# Nanobody design against an archaeal 4-vinyl reductase (4VR) domain-containing protein

Target sequence: MKFVKLSQSEFEEIRKLYEGVMSQACYGLFFREGMILGEEMGKIAAQEPEKYFEICANLLRARGWVDNIVFQETTAVAEGSIEIGAQADGATCHRLRGIVRRIYELQTHRRLHCEEIECVSKGDRHCVFKLEQVRGE

Starting nanobody, numbered sequentially along the chain: QVQLQESGGGLVQAGGSLRLSCAASGNIDSRYVMGWYRQAPGKEREFVAGIVYDYPDYADSVKGRFTISRDNAKNTVYLQMNSLKPEDTAVYYCAAGRSGGSKTYWGQGTQVTVSS

Co-folded model of the target and the binder:
Amino acid sequence: MKFVKLSQSEFEEIRKLYEGVMSQACYGLFFREGMILGEEMGKIAAQEPEKYFEICANLLRARGWVDNIVFQETTAVAEGSIEIGAQADGATCHRLRGIVRRIYELQTHRRLHCEEIECVSKGDRHCVFKLEQVRGE
Amino acid sequence: QVQLQESGGGLVQAGGSLRLSCAASGNIDSRYVMGWYRQAPGKEREFVAGIVYDYPDYADSVKGRFTISRDNAKNTVYLQMNSLKPEDTAVYYCAAGRSGGSKTYWGQGTQVTVSS
């Protein structure tokens, strides 16, 4: 299996390129990319169901998405997200939000809404993701 | 190794309040999810509340009535239970783990009984 390594600054410059071309429309693409990545991580973790969330956290750390992440029942709390940017007006961890949403969906077997309710980019101490069930689905 | 000790259970009338405590000993840090589960007779153990760092998480059935908090200096987690209902009657277990869904350490439980 091959991996490529990107620095945080390279990742940030790629984001700026997309924002310059697509404005805020790129955020939905980043989120959907995250859903794909979360699906693959969740499939790996599901091989040991008793350790599902522990394995997901280990994969996110090992692949450089976060320094640490803790999954609670309906919230996830991340430290050191690669998607943190300086002086942002809103939350910036769009791919990680998709990853987190999909990890929870595969475990709960329910369609979920995932919002980044706190983000270091806006001056919060952590990046915090809140999961809610989508009613009528 | 971590040991968890619950206290504060008891008998209370509906509408009343109780405060549960869980003291943790051993090698535990702020990255552990600590929290509370409960088991009523004939039912499976269910999640009540959890906390990591300063971020609480609640089951829908207790949101707005229960408050979880943490005293890092005492390595202790509290569950303030207000507006208690007979449906809250259960053995309450303190638990700690690296995630909300995977708990490694469990207390022995404390009985909470809410009479009508």

All structures and effects described here come from computational prediction, not from binding measurements.

## 1. Tyrosine 55 to arginine

The binder's Tyr55, in CDR2, lies against target Val77, His126 and Val128. It hydrogen-bonds to target Glu118 and His126 and, through its backbone, to Gln72.

Against the target, this mutation makes for a far worse predicted binder than the starting design, which remains the parent. The candidate cannot be placed reliably. A flexible, charged side chain is probably a poor substitute for a ring that covers valines while reaching polar partners.

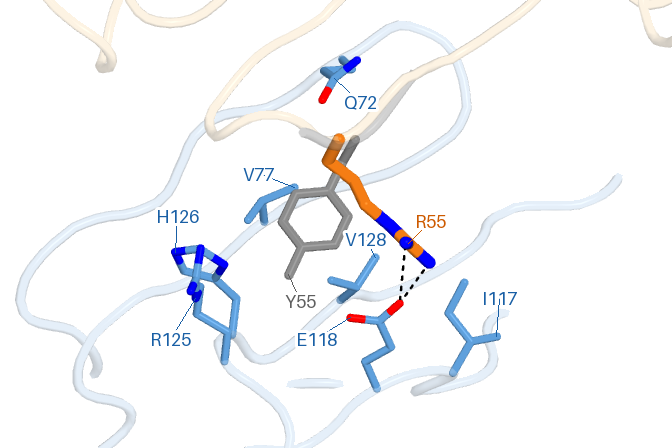
Tyrosine 55 to arginine beside target Val77, Glu118, His126 and Val128, with the old side chain gray, the new one orange and target residues blue. Throughout, dashed lines are the polar contacts of just the one model drawn; the description keeps to bonds found in a majority of the models.

## 2. Glycine 50 to leucine, aspartate 54 to leucine, glycine 100 to glutamate

In the binder's CDR2, Gly50 grazes target Gln72 and Asp54 forms a salt bridge with target Arg125. Gly100, in CDR3, shares a backbone hydrogen bond with target Phe71.

Predicted binding after these mutations is much weaker, and no dependable complex emerges. Crowding at either glycine site or the missing charge pair could be responsible.

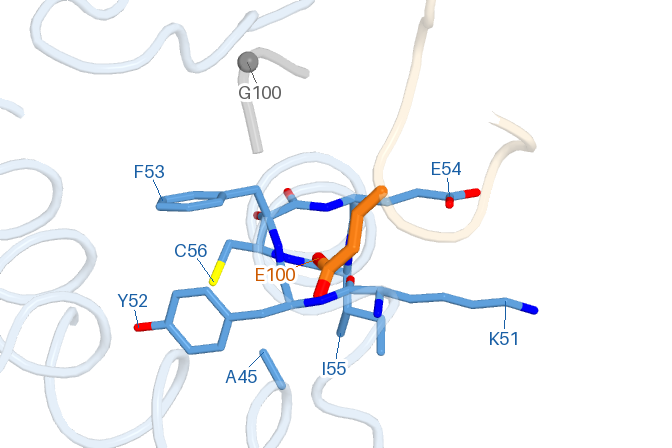
Glycine 100 to glutamate near target Phe53 and Glu54.

## 3. Valine 33 to threonine, isoleucine 51 to asparagine, tyrosine 55 to isoleucine, serine 99 to arginine

Binder Val33 rests on target Gln72, to which the backbones of Ile51 and Tyr55 hydrogen-bond. Binder Ser99 brushes target Phe53 and Phe71.

For this candidate, predicted affinity relative to the parent falls sharply, and its position on the target is uncertain. Losing the tyrosine ring is a plausible cause, though the mutations cannot be separated.

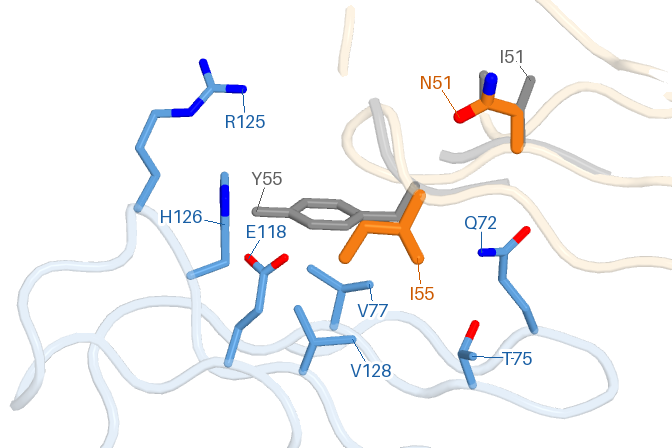
Tyrosine 55 to isoleucine and isoleucine 51 to asparagine, with target Gln72, Val77 and His126.

## 4. Aspartate 54 to glycine, tyrosine 55 to glutamate, glycine 100 to leucine, glycine 101 to valine

Binder Asp54 pairs with target Arg125, and Tyr55 covers the patch around target Val77. In CDR3, Gly100 bonds to the target's Phe71 backbone and Gly101 skims its Glu73.

The effect on the binder's modelled hold is a large loosening, with no trustworthy placement. Glutamate would bring a negative charge near target Glu118, and replacing the glycines may also restrict CDR3.

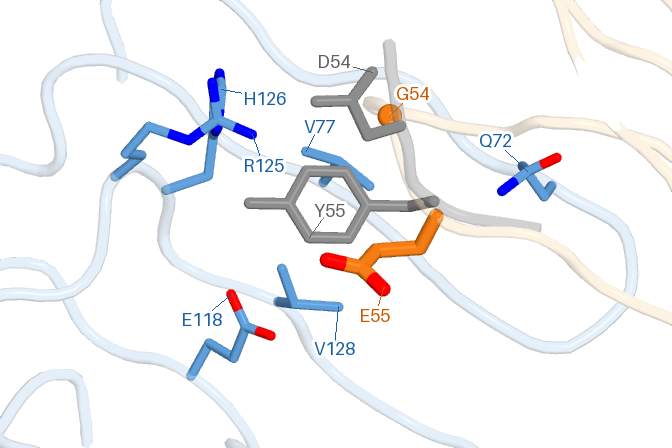
Tyrosine 55 to glutamate and aspartate 54 to glycine, with target Glu118, Arg125 and His126.

## 5. Serine 30 to arginine, tyrosine 53 to phenylalanine, aspartate 54 to arginine, glycine 97 to arginine

Binder Ser30 (CDR1) and Gly97 (CDR3) make no consistent contact. Binder Tyr53 lies against target Val77, Glu79 and His126 and hydrogen-bonds to Glu79, while Asp54 pairs with target Arg125.

One would expect this candidate to bind more tightly than the parent, and it becomes the new parent. Binder Phe53 keeps the same neighbors without the hydrogen bond, Arg54 forms a salt bridge with target Glu118, and Arg30 has no regular partner. Arg97 bonds to the target's Phe71 backbone, which binder Gly100 releases. The binder's Asp57 and Ser102 gain hydrogen bonds to the target's Thr75 backbone and Glu54, respectively. Added positive charge may suit this glutamate-rich surface.

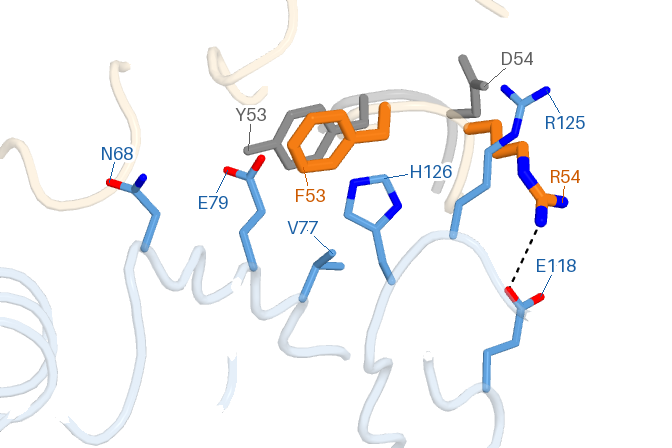
Tyrosine 53 to phenylalanine and aspartate 54 to arginine, with target Val77, Glu79, Glu118 and Arg125.

## 6. Isoleucine 51 to arginine, phenylalanine 53 to threonine, tyrosine 55 to lysine, serine 99 to phenylalanine

Binder Ile51 bonds to target Gln72 through its backbone, and Phe53 and Tyr55 flank target Val77 and His126. Binder Ser99 now touches target Val70 and bonds to the Ile69 backbone.

With these mutations, predicted affinity falls steeply and no convincing complex forms. Removing both rings probably strips away much of CDR2's contact surface.

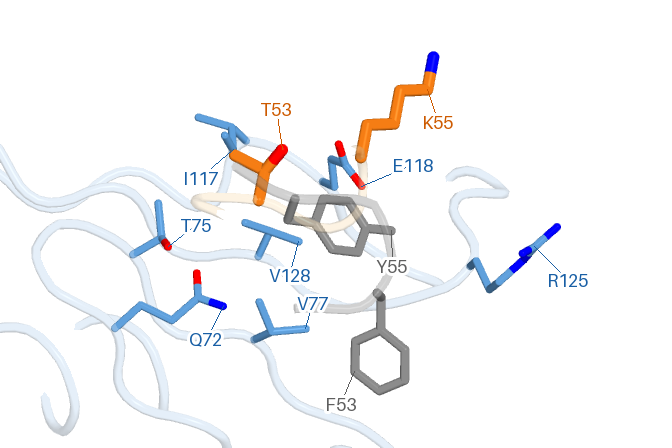
Tyrosine 55 to lysine and phenylalanine 53 to threonine, with target Val77, Glu118 and Val128.

## 7. Arginine 54 to asparagine

Binder Arg54 forms the salt bridge with target Glu118.

This mutation makes for a far worse predicted binder. Asn54 finds no lasting partner, and the binder also loses the bond from Tyr55 to target His126 and a salt bridge from Asp57 to target Lys130. Binder Arg30 replaces Arg31 in pairing with target Glu79. A short, neutral side chain seems unable to support this edge of the interface.

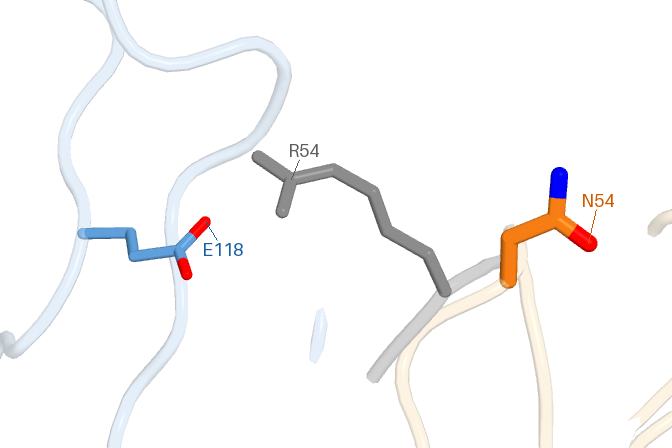
Arginine 54 to asparagine, with target Glu118.

## 8. Glycine 50 to aspartate, isoleucine 51 to proline, phenylalanine 53 to methionine, tyrosine 55 to phenylalanine

Binder Gly50 and Ile51 sit by target Gln72, and Phe53 and Tyr55 meet target Val77 and His126.

Computed binding after these mutations is much weaker, and the complex is poorly defined. Proline may distort the backbone that bonds to target Gln72, and phenylalanine lacks tyrosine's hydrogen-bonding hydroxyl, but neither effect is isolated.

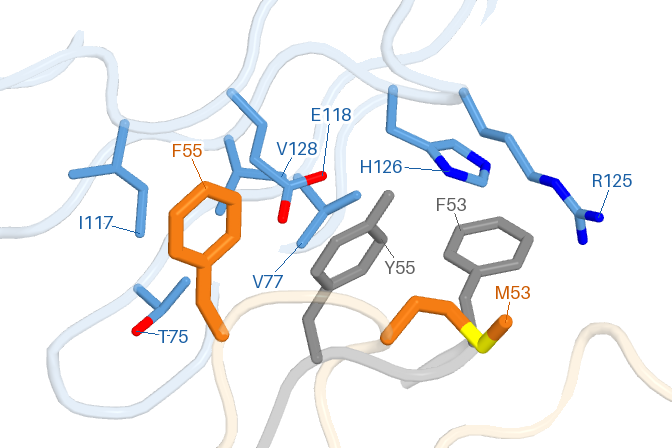
Tyrosine 55 to phenylalanine and phenylalanine 53 to methionine, with target Val77, Glu118 and His126.

## 9. Arginine 54 to aspartate

This mutation restores the starting residue in place of the binder's partner for target Glu118.

For this candidate, predicted affinity falls far below the parent's. Asp54 does not recover its pairing with target Arg125. Binder Tyr55 gains contact with target Thr75 but loses its bonds to Glu118 and His126, and binder Arg30 again takes target Glu79 from Arg31. Together with the asparagine result, this suggests that arginine's reach or charge matters here, perhaps partly by steadying Tyr55.

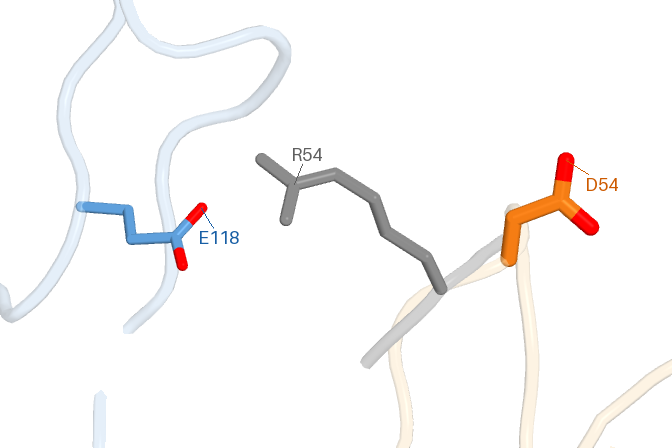
Arginine 54 to aspartate, with target Glu118.

## 10. Serine 99 to isoleucine

Binder Ser99 hydrogen-bonds to the target's Ile69 backbone and touches Val70, both on a strand.

The modelled hold on the target becomes tighter, and this candidate is the new parent. Ile99 lies against target Asn68 and Val70, and binder Asp57 gains a hydrogen bond to target Thr75. Nonpolar contact apparently outweighs the loss of serine's bond and of the links from binder Asp57, Arg97 and Ser102 to target Lys130, Phe71 and Glu54, respectively.

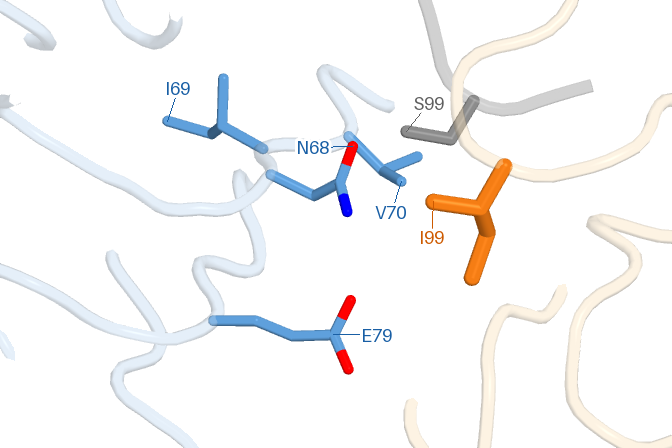
Serine 99 to isoleucine, with target Asn68, Ile69 and Val70.

## 11. Arginine 31 to asparagine

Binder Arg31, in CDR1, forms a salt bridge with target Glu79.

One would expect this candidate to bind far more weakly than the parent. Asn31 makes no stable contact, and binder Asp57 loses its new bond to target Thr75. Asparagine likely lacks both the length and the charge to engage the glutamate.

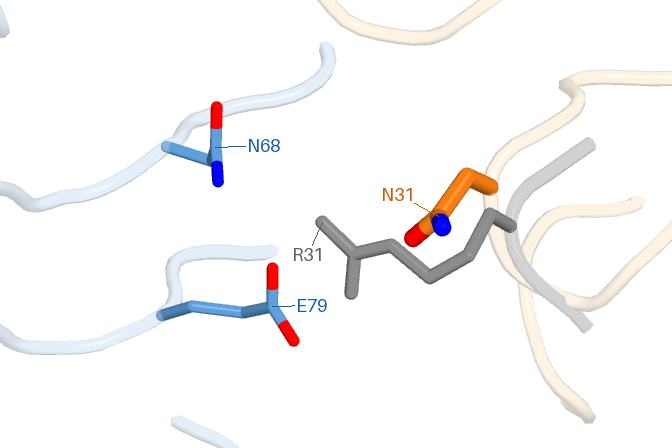
Arginine 31 to asparagine, with target Asn68 and Glu79.

## 12. Glycine 50 to threonine, proline 56 to tyrosine, serine 102 to tyrosine

Binder Gly50 and Pro56 only graze target Gln72, and Ser102 lightly meets Glu54 on a target helix.

With these mutations, predicted affinity falls. Binder Thr50 hydrogen-bonds to target Gln72, Tyr56 remains marginal, and Tyr102 leans on target Glu54. However, the backbones of binder Ile51 and Tyr55 let go of Gln72, and binder Phe53 leaves target Val77. The new contacts seem to come at the cost of CDR2's fit.

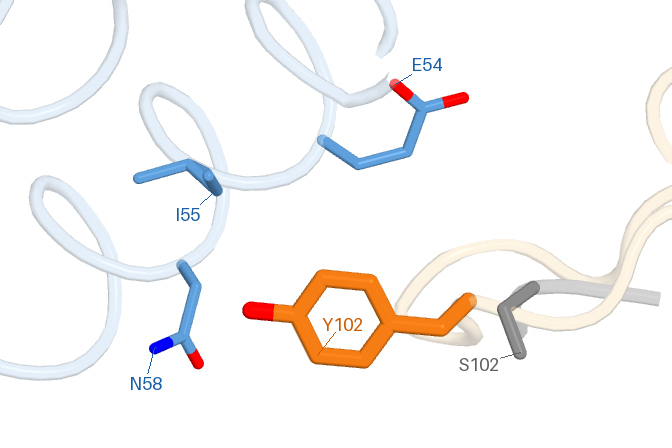
Serine 102 to tyrosine, with target Glu54, Ile55 and Asn58.

## 13. Arginine 98 to asparagine, isoleucine 99 to glycine, glycine 100 to asparagine

In the binder's CDR3, Arg98 has no regular partner, Ile99 rests on target Asn68 and Val70, and Gly100 skims Asn68.

Together these mutations make for a better predicted binder, which becomes the parent. Asn98 remains unengaged and Gly99 just brushes target Val70. Asn100 lies against the target's helical Phe53 and Glu54 and hydrogen-bonds to the Ile69 and Phe71 backbones. An amide suits exposed strand backbone, and glycine may let the loop bring it there, though no mutation is tested alone.

Binder Arg97 and Asp57 regain target Phe71 and Lys130, respectively, while Val33 loses contact with target Val70. Binder Arg54 and Tyr55 lose their polar links to target Glu118, so those links appear dispensable in this setting.

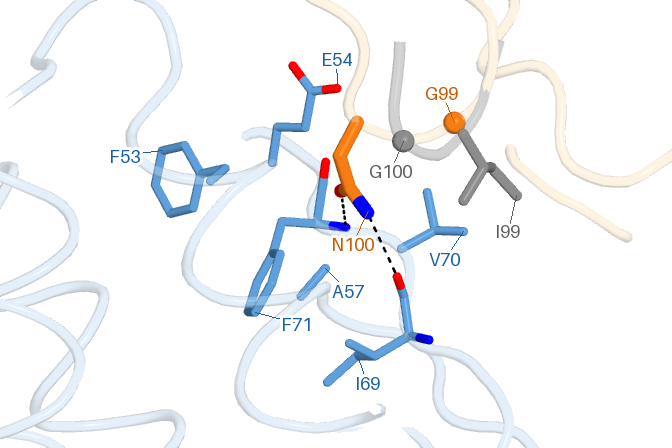
Glycine 100 to asparagine and isoleucine 99 to glycine, with target Phe53, Glu54, Ile69 and Phe71.

## 14. Phenylalanine 53 to tyrosine, arginine 54 to tryptophan, tyrosine 55 to phenylalanine, arginine 97 to leucine

Binder Phe53 and Tyr55 flank target Val77, with Tyr55 bonded to His126. Binder Arg54 now lies against the like-charged target Arg125, and Arg97 bonds to the target's Phe71 backbone.

Predicted binding after these mutations is much weaker, with no reliable placement. Losing the hydrogen-bonding side chains at binder positions 55 and 97 may contribute, as may tryptophan's bulk.

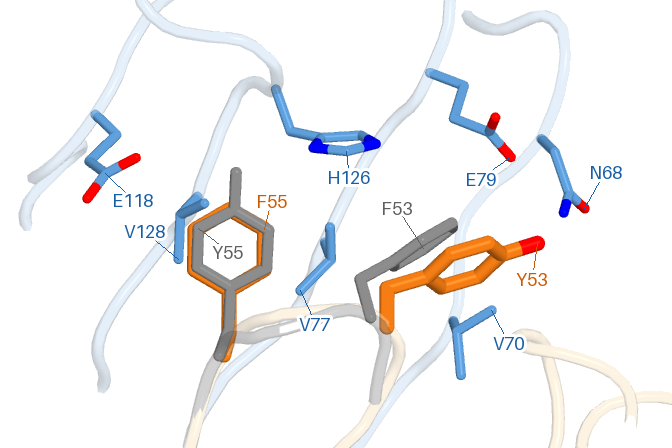
Tyrosine 55 to phenylalanine and phenylalanine 53 to tyrosine, with target Val77, Glu79 and His126.

## 15. Valine 33 to alanine, tyrosine 55 to phenylalanine, aspartate 57 to glutamine, glycine 99 to serine

Binder Val33 touches target Gln72, Tyr55 bonds to target His126, and Gly99 brushes target Val70. Binder Asp57 nestles against the target's Gln72–Thr74 loop, hydrogen-bonding to the Glu73 and Thr74 backbones and to Thr74 and Thr75, and pairing with Lys130.

For this candidate, predicted affinity falls sharply and the binding position is unresolved. Disruption of the aspartate's network is one likely contributor.

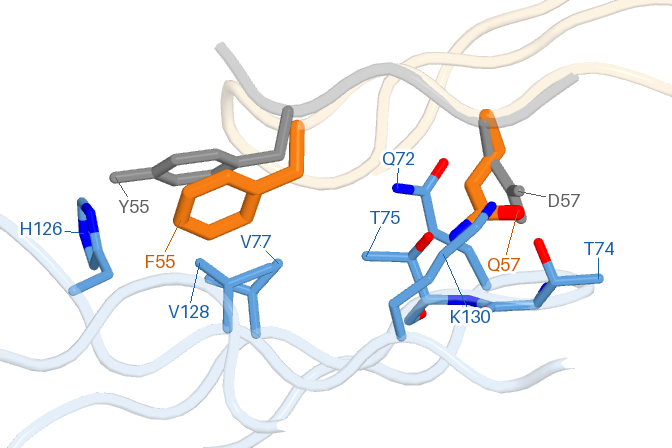
Aspartate 57 to glutamine and tyrosine 55 to phenylalanine, with target Thr74, Thr75, His126 and Lys130.

## 16. Aspartate 57 to tyrosine

Binder Asp57 ties CDR2 to the target's Gln72–Thr75 stretch and Lys130.

The modelled hold becomes far looser. Tyr57 touches and hydrogen-bonds to target Gln72 alone. The binder seems to shift: Arg31 leaves target Glu79 for Asn68 and the like-charged Arg61, Phe47 leaves target Glu73, and Ile51 loses its bond to Gln72. A bulky, neutral ring probably cannot fit where the compact carboxylate does.

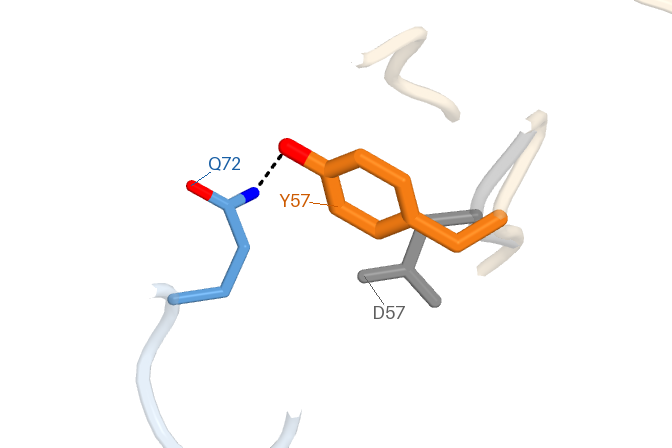
Aspartate 57 to tyrosine, with target Gln72.

## The final design and what the target wants

Candidate 13 is the best overall, carrying forward the mutations of candidate 5 and replacing the isoleucine of candidate 10. It is predicted to bind far better than the starting design, with a confidently modelled interface.

Final sequence: QVQLQESGGGLVQAGGSLRLSCAASGNIDRRYVMGWYRQAPGKEREFVAGIVFRYPDYADSVKGRFTISRDNAKNTVYLQMNSLKPEDTAVYYCAARNGNGSKTYWGQGTQVTVSS

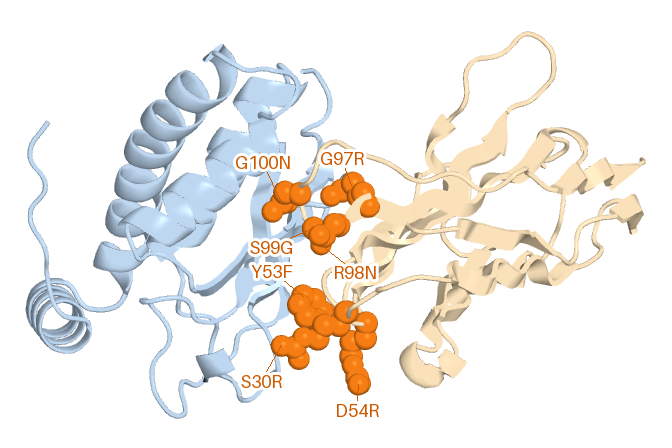
The final complex, with the target pale blue, the binder pale orange and side chains that differ from the start as orange spheres.

The predictions favor an interface centered on CDR2. Binder positions 53 and 55 carry aromatic rings over target Val77 and His126, with tyrosine retained at 55 in every improved design. Position 57 suits a compact aspartate for the target's Glu73–Thr75 stretch and Lys130.

Arginine is favored at binder position 31, opposite target Glu79, which Arg30 also reaches in the final design. It beats asparagine and aspartate at position 54, although the final contacts do not explain why. In CDR3, the predictions favor side chains that hydrogen-bond to the target's Ile69–Phe71 backbone, as Arg97 and Asn100 do, with a flexible glycine at 99 in that combination.

They argue against a charged residue at binder position 55, a bulky ring at 57, short replacements for Arg31 or Arg54, and new contacts that cost CDR2 its backbone bonds to target Gln72.